# Designing a minibinder against a bleomycin resistance protein

An arginine stands out on one helix of this bacterial bleomycin resistance protein, offering a binder both a positive charge and a long stem to lean against. Nearby lie hydrophobic side chains, small glycines and a cluster of acidic residues. A 75-residue minibinder was modelled against this surface and then mutated, trial by trial.

Target sequence: MSLRGSVHHIDLSVRDPRASLRFYETVLGFMGYVRVKPNDDPTVPAPPPGPGDTAYEFNIPAPLGGYHVSIGLVKARPGAPAHDRFNPGLHHLAFRATSREDVDGLHALLLRIGATILDAPAEYPQYSAGYYAVFFADPDGLKLEYVFKP

Starting binder: RKLTEEELRKFIEKYFKSKDEEKVRKAFVKFIKENSAGDFSDEELDSMFNFLRPAFQNDKDDPGFSFMIRFIVED

None of these binders was made or assayed, so every structure and outcome is a prediction.

In the starting model, the target's Arg112 was surrounded by the binder's Asp39, Phe40, Glu44, Phe71 and Asp75. The binder's third helix ran along the target from Asp102 to Leu111, while its fourth helix presented Phe67, Met68 and Phe71 to a largely nonpolar surface around the target's Phe30 and Leu109. Each trial was built on, and compared with, the best design so far, called the reference.

## The third helix

Trial 1 made the mutation Phe51His, and the design ranked worse. The binder's phenylalanine had rested against the target's Phe30, Asp102 and Gly105. Histidine kept Phe30 and Gly105 and formed a hydrogen bond to the backbone of Glu101, but lost Asp102. The binder's Ser47 also shifted, forming a hydrogen bond to the target's His107. These polar gains apparently did not make up for a smaller, less hydrophobic ring beside Phe30.

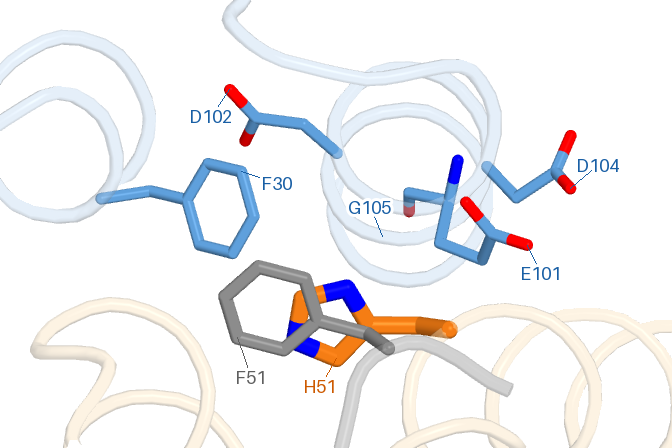
Phe51His near the target's Phe30, Glu101, Asp102 and Gly105, with the old side chain in gray, the new one in orange and target residues in blue. Only one of the repeated predictions is pictured each time, with dashes for its possible hydrogen bonds; the text follows the consensus of the predictions, so the two can differ.

With Phe51Leu, trial 2 ranked far worse. The binder could no longer be placed reliably on the target, so there were no new contacts to read. Leucine is hydrophobic but branched, and its poor showing next to histidine suggests that a flat ring mattered here as well as greasiness.

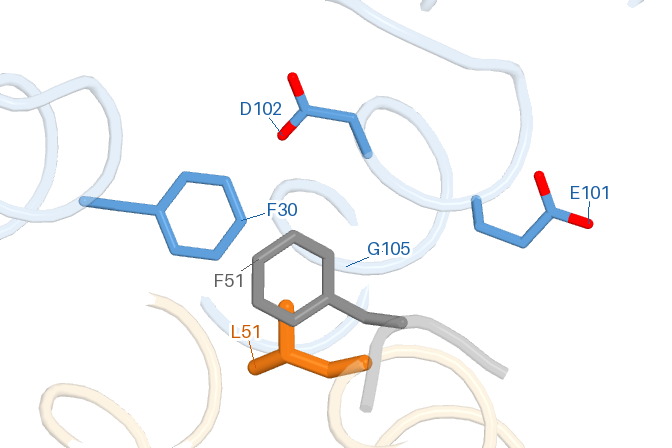
Phe51Leu with the target's Phe30, Glu101, Asp102 and Gly105.

Trial 3 introduced Arg53Phe, which ranked better and became the reference. Neither side chain made lasting contact with the target. Elsewhere, the binder's Pro54 came to rest on Glu101, and its Ser47 moved from Asp104 to Ala108. The phenylalanine may have changed how the helix sat, but the contacts gave no direct explanation.

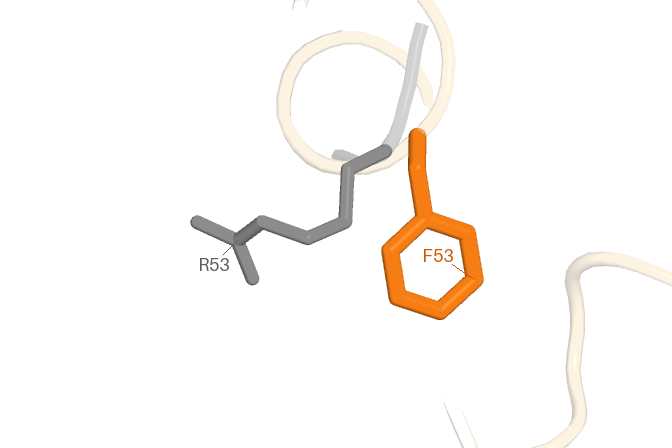
Arg53Phe, with no target residue close enough to be drawn.

## The fourth helix and the surface around Leu109

Phe67Thr, in trial 4, ranked far worse. The binder's Phe67 had spread across the target's Thr26, Gly29, Phe30 and Leu109, whereas threonine reached only Phe30. Glycine has no side chain, so Gly29 leaves room for a broad ring to lie close to the target's helix. Threonine was probably too short to cover that space.

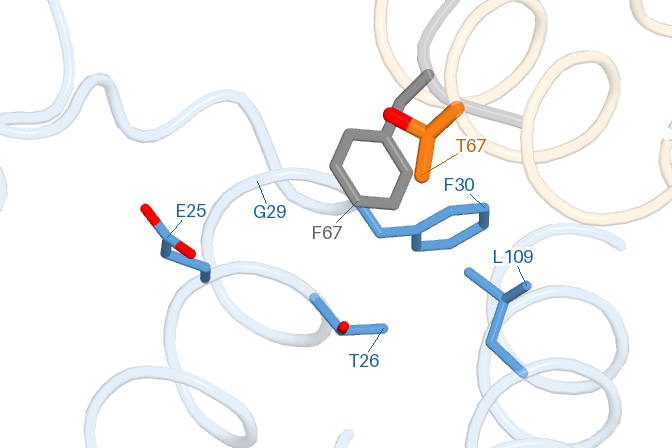
Phe67Thr with the target's Thr26, Gly29, Phe30 and Leu109.

Trial 5 tested Phe71Val, one helical turn further along, and ranked worse. Phenylalanine had spanned the target's Leu109, Arg112 and Ile113, but valine touched Leu109 alone. The side chain stayed hydrophobic, so the likely cost was reach, both to the isoleucine and to the arginine.

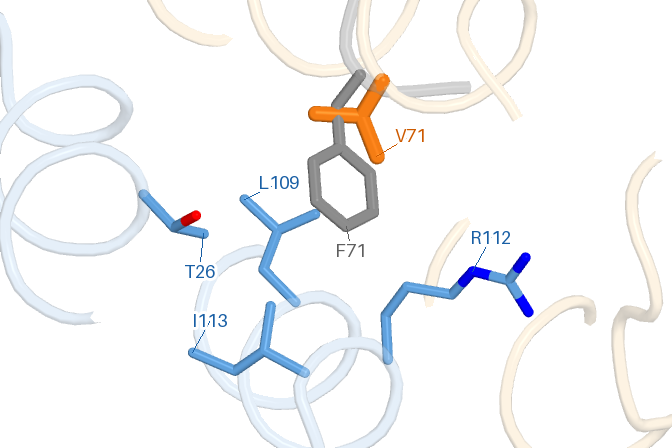
Phe71Val with the target's Leu109, Arg112 and Ile113.

Trial 6 combined Phe67Tyr with Asp75Trp, and the pair ranked worse. Tyrosine preserved the phenylalanine's contacts and added a hydrogen bond to the backbone of the target's Glu25. Tryptophan gave up the aspartate's salt bridge with Arg112 and instead leaned on Arg112 and Ile113, while the binder's Gly38 gained a backbone hydrogen bond to the arginine. The extra contacts brought no net benefit, and this trial could not say which mutation was responsible.

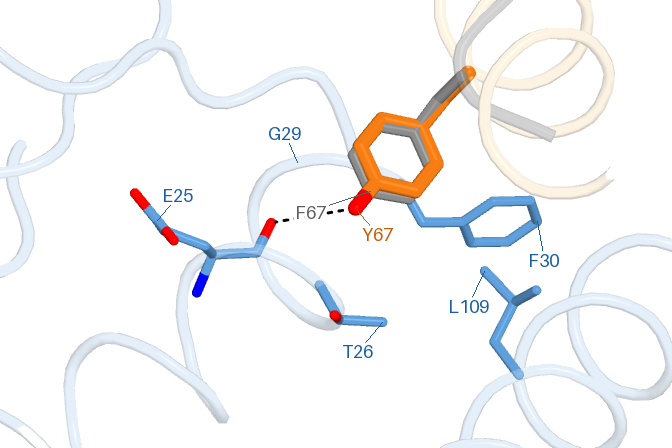
Phe67Tyr, from the double mutant, with the target's Glu25, Thr26, Gly29, Phe30 and Leu109.

In trial 7, Phe67Tyr on its own also ranked worse. Here the ring stayed on the target's Gly29, Phe30 and Leu109, but lost Thr26 and made no hydrogen bond to Glu25. A hydroxyl needs room and a partner, and it may have fitted this mostly nonpolar patch awkwardly. Tyrosine alone could therefore have accounted for the previous result.

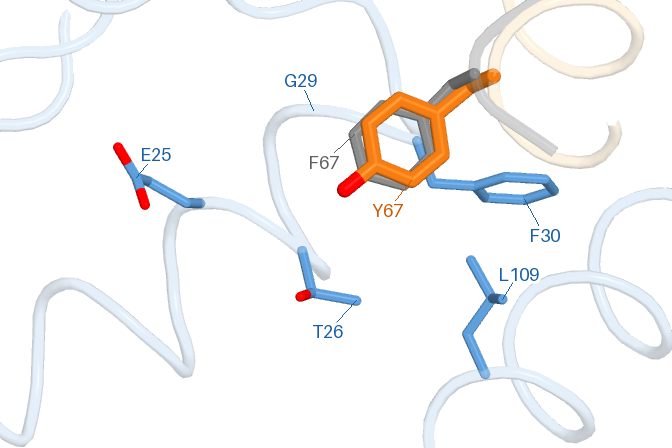
Phe67Tyr alone, with the target's Glu25, Thr26, Gly29, Phe30 and Leu109.

Phe67Thr and Met68Leu together ranked far worse in trial 8. The binder's Met68 had lain against the target's Gly105 and Leu109, next to the patch under Phe67, and the double mutant had no dependable binding position. Because threonine had already caused a large drop by itself, this said little about leucine at position 68.

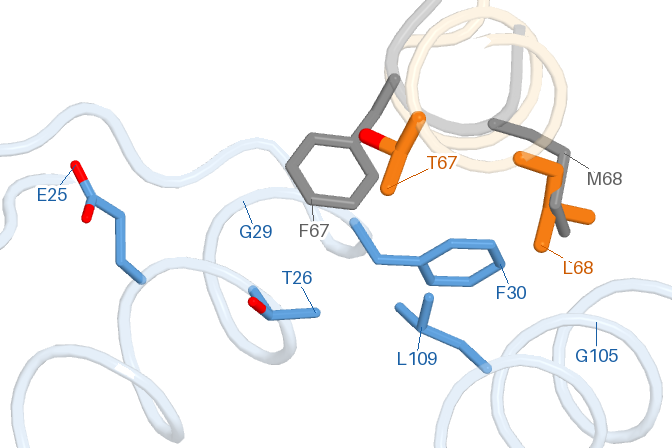
Phe67Thr and Met68Leu with the target's Thr26, Gly29, Phe30, Gly105 and Leu109.

## The loop beside Arg112

Trial 9, Asp39Glu, ranked about the same as the reference and was not carried forward. Both versions of this binder loop residue made a backbone hydrogen bond to the target's Arg112. A bond made by the main chain need not depend on side-chain length, which probably explains why the longer acid changed so little.

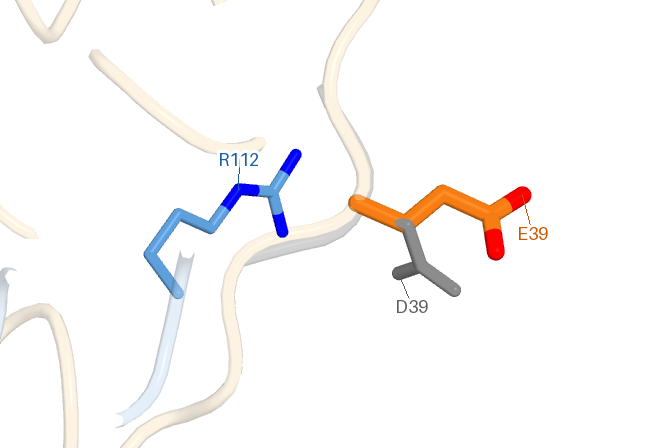
Asp39Glu with the target's Arg112.

## From Thr26 to Glu101

Trial 10 tried Phe67His, which ranked worse. Histidine still covered the target's Thr26, Gly29 and Phe30, and it formed a hydrogen bond to the Thr26 backbone, but it no longer reached Leu109. Like tyrosine, it cost less than threonine had. The pattern suggests that a ring supplied much of what this position needed, and that a wholly nonpolar ring did so best.

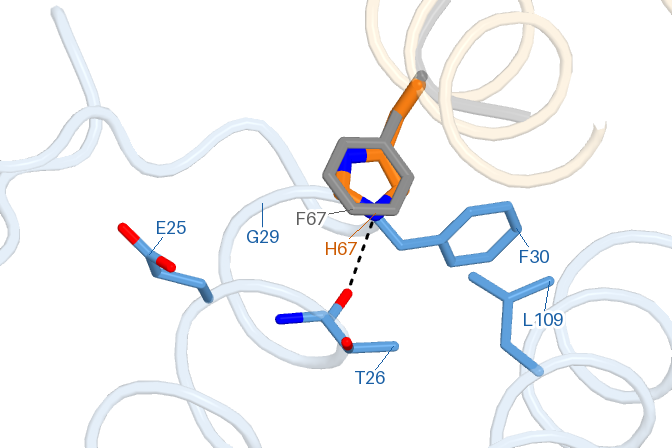
Phe67His with the target's Thr26, Gly29, Phe30 and Leu109.

The mutation in trial 11 was Pro54His, and it ranked better, giving a new reference. Proline had touched only the target's Glu101, while histidine extended to Ser99 as well. A polar ring plausibly suited this serine and glutamate, and removing a proline may also have relaxed the binder's helix. The wider interface shifted too: the binder's Pro63 met Gly32 and its Met68 met Phe30, while Glu43, Ser47 and Phe51 slipped away from Leu111, Ala108 and Gly105, respectively.

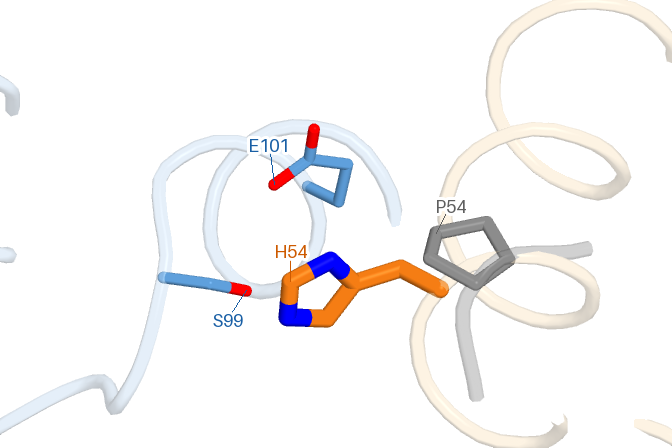
Pro54His with the target's Ser99 and Glu101.

Trial 12 repeated Phe67Thr on this reference, and again it ranked far worse. Threonine kept only the target's Phe30, giving up Thr26, Gly29 and Leu109, and the neighbouring Met68 of the binder lost its hold on Phe30. The histidine at position 54 evidently could not compensate for the missing ring.

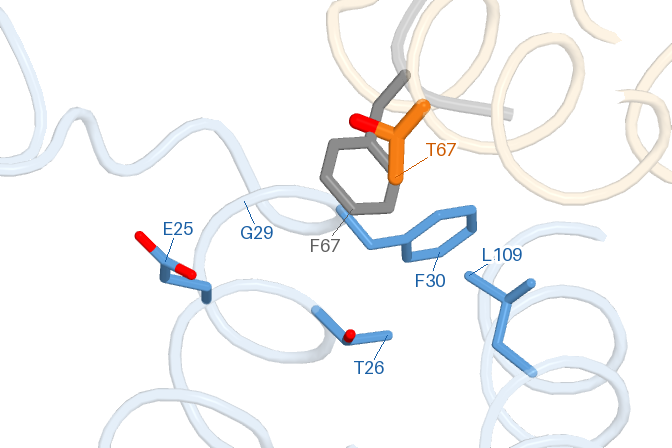
Phe67Thr in the His54 design, with the target's Thr26, Gly29, Phe30 and Leu109.

## The binder's tail and the Ile113 patch

Asp75Asn left the ranking essentially unchanged in trial 13, and the reference stayed. The binder's terminal aspartate had rested on the target's Arg112 and formed a salt bridge with it. The neutral asparagine made a backbone hydrogen bond to that arginine instead, and the binder's Glu43 and Glu44 picked up Leu111. The salt bridge thus appeared replaceable, perhaps because charge pairs at a flexible chain end compete with water.

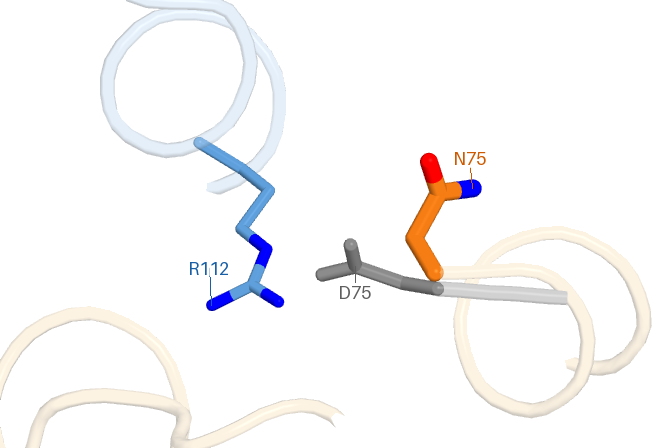
Asp75Asn with the target's Arg112.

In trial 14, Phe71Leu ranked worse. Although longer than valine, leucine likewise held only the target's Leu109 and let go of Arg112 and Ile113. The binder's Met48 moved against Arg112, and its Glu43 and Glu44 against Leu111, but these additions did not seem to replace the span of the aromatic ring.

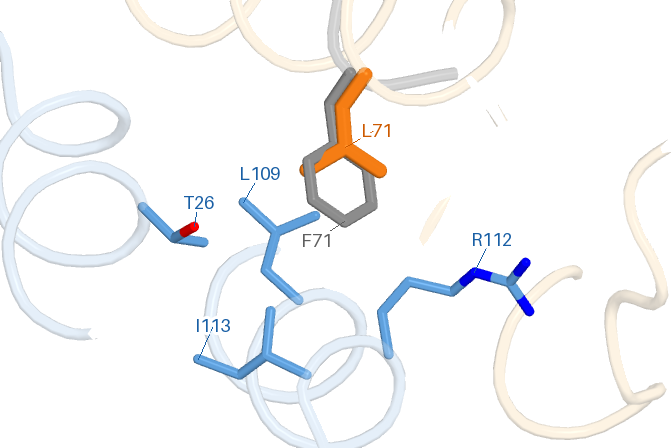
Phe71Leu with the target's Leu109, Arg112 and Ile113.

Trial 15 paired Pro63Ala with Phe71Trp and ranked worse. Tryptophan retained the target's Leu109, Arg112 and Ile113 and also reached Thr26. Alanine, however, only grazed Gly32, where proline had sat snugly, and the binder's Met68 came off Phe30. The bulkier ring may have displaced the helix, or the proline may have been missed. Neither mutation was tested alone.

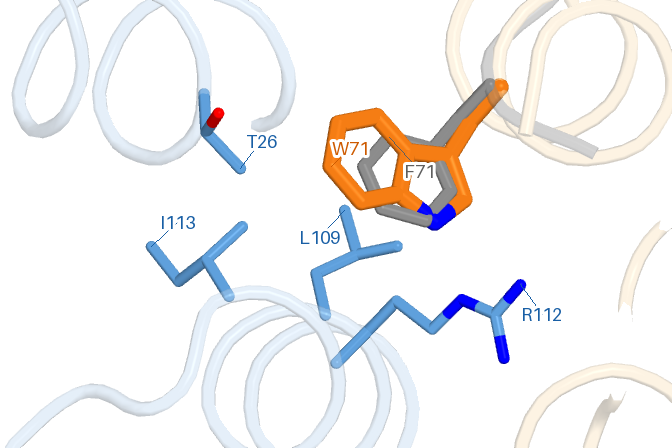
Phe71Trp, from the double mutant, with the target's Thr26, Leu109, Arg112 and Ile113.

## Along the target's helix from Glu101 to Arg112

Asn50Ser ranked better in trial 16 and was carried forward. Both asparagine and serine merely brushed the target's Glu101, and the visible gain lay elsewhere, with the binder's Glu44 settling against Leu111. A smaller side chain might have eased the fit, though the contacts did not establish why it helped.

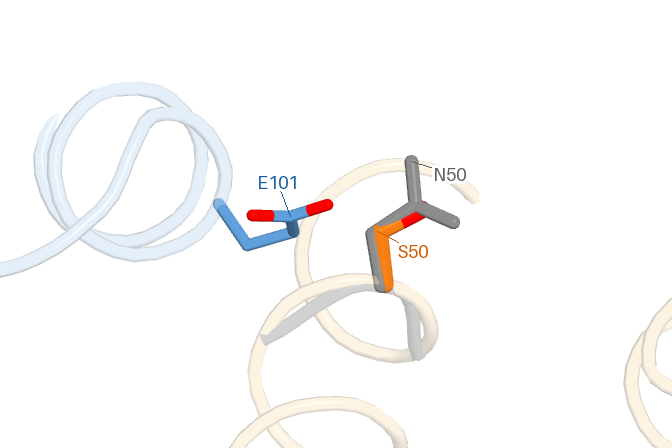
Asn50Ser with the target's Glu101.

Trial 17 brought in Gly38Ser and Ser47Gly, a combination that ranked better and became the reference. Binder position 38 remained at the fringe of the target's Arg112. At position 47, serine had pressed on Asp104, whereas glycine only skimmed Asp104, Gly105 and Ala108. Meanwhile the binder's Phe51 regained Gly105, its His54 formed a hydrogen bond to Glu101, and its Met48 eased off Ala108. Removing a side chain may have let the helix seat itself more favorably, but the credit could not be divided between the mutations.

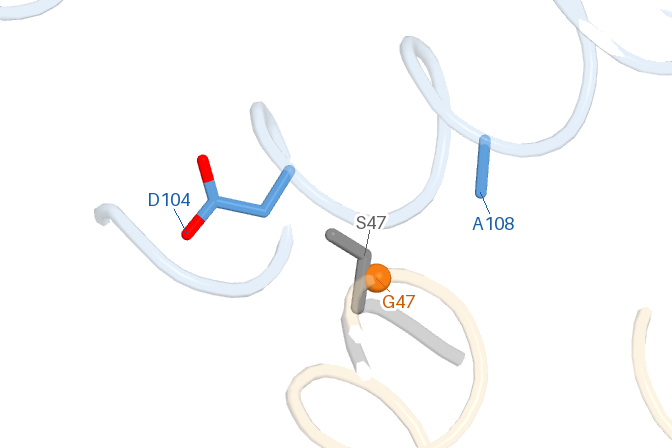
Ser47Gly, from the double mutant, with the target's Asp104 and Ala108.

Glu44Gln and Met68Arg, made together in trial 18, ranked far worse. The model no longer settled on a trustworthy complex. The binder's Glu44 had leaned on the target's Arg112 and formed a salt bridge that neutral glutamine cannot make. Met68 had nestled among Phe30, Gly105 and Leu109, a nonpolar setting with little to offer a charged arginine. Either change could have been costly, and their effects were not separated.

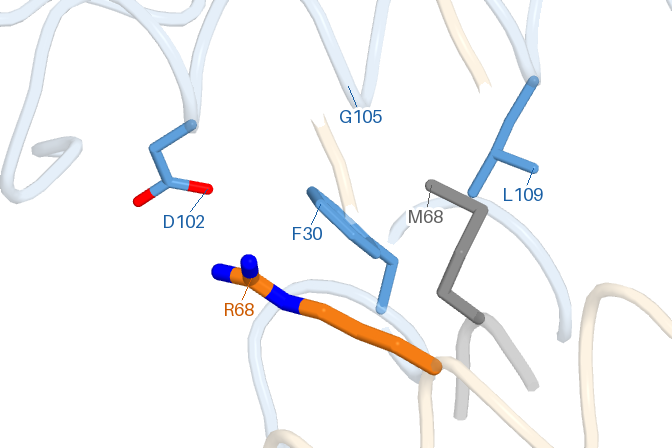
Met68Arg with the target's Phe30, Asp102, Gly105 and Leu109, shown with the variant laid onto the earlier design's pose.

Trial 19 combined Glu44Ile with Met48Leu and ranked far worse. The binder adopted a different pose. Ile44 lay against the target's Phe30 and Asp102, away from the glutamate's former partner Arg112. Leu48 also met Phe30, whereas methionine had been in light contact with Ala108 and Leu109. Trading a charge pair for more hydrophobic surface may have encouraged the helix to dock elsewhere, although neither mutation could be singled out.

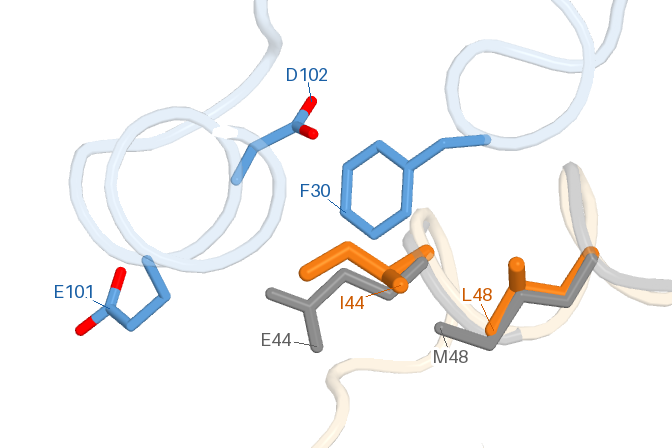
Glu44Ile and Met48Leu with the target's Phe30, Glu101 and Asp102, shown with the old binder laid onto the new pose.

## The whole interface

The best design was the one from trial 17, carrying Gly38Ser, Ser47Gly, Asn50Ser, Arg53Phe and Pro54His. It ranked far better than the starting binder, and its interface was predicted with confidence.

Final binder: RKLTEEELRKFIEKYFKSKDEEKVRKAFVKFIKENSASDFSDEELDGMFSFLFHAFQNDKDDPGFSFMIRFIVED

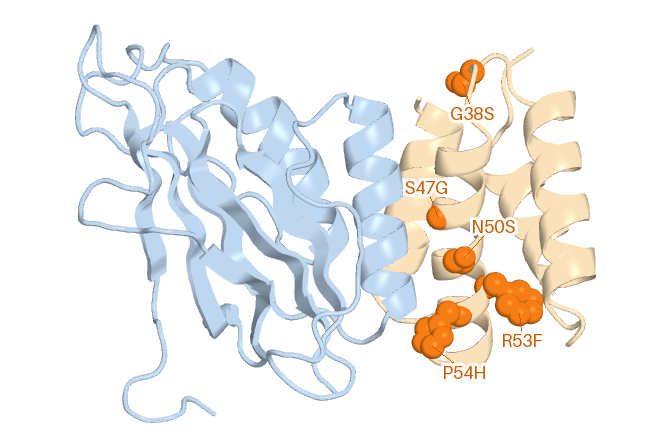
The final complex, with the target in pale blue, the binder in pale orange and the side chains that differ from the start as orange spheres.

For this target, the predictions favored an interface carried by phenylalanines: binder position 51 against the target's Phe30 and Gly105, position 67 across Thr26, Gly29, Phe30 and Leu109, and position 71 over Leu109, Arg112 and Ile113. Smaller aliphatic side chains ranked worse wherever they replaced these rings, as did the more polar rings tried at 51 and 67, even when they added a hydrogen bond.

Around that core, the models supported keeping the binder's Met68 on the nonpolar surface and Glu44 paired with the target's Arg112, although both were changed only in combinations. Conservative swaps were tolerated at binder positions 39 and 75. The gains came from the margins: histidine at 54 facing the target's Ser99 and Glu101, serine at 50, phenylalanine at 53 away from the target, and glycine at 47 together with serine at 38. The predictions favored refining those edges while avoiding mutations that shrank the aromatic core or made it more polar.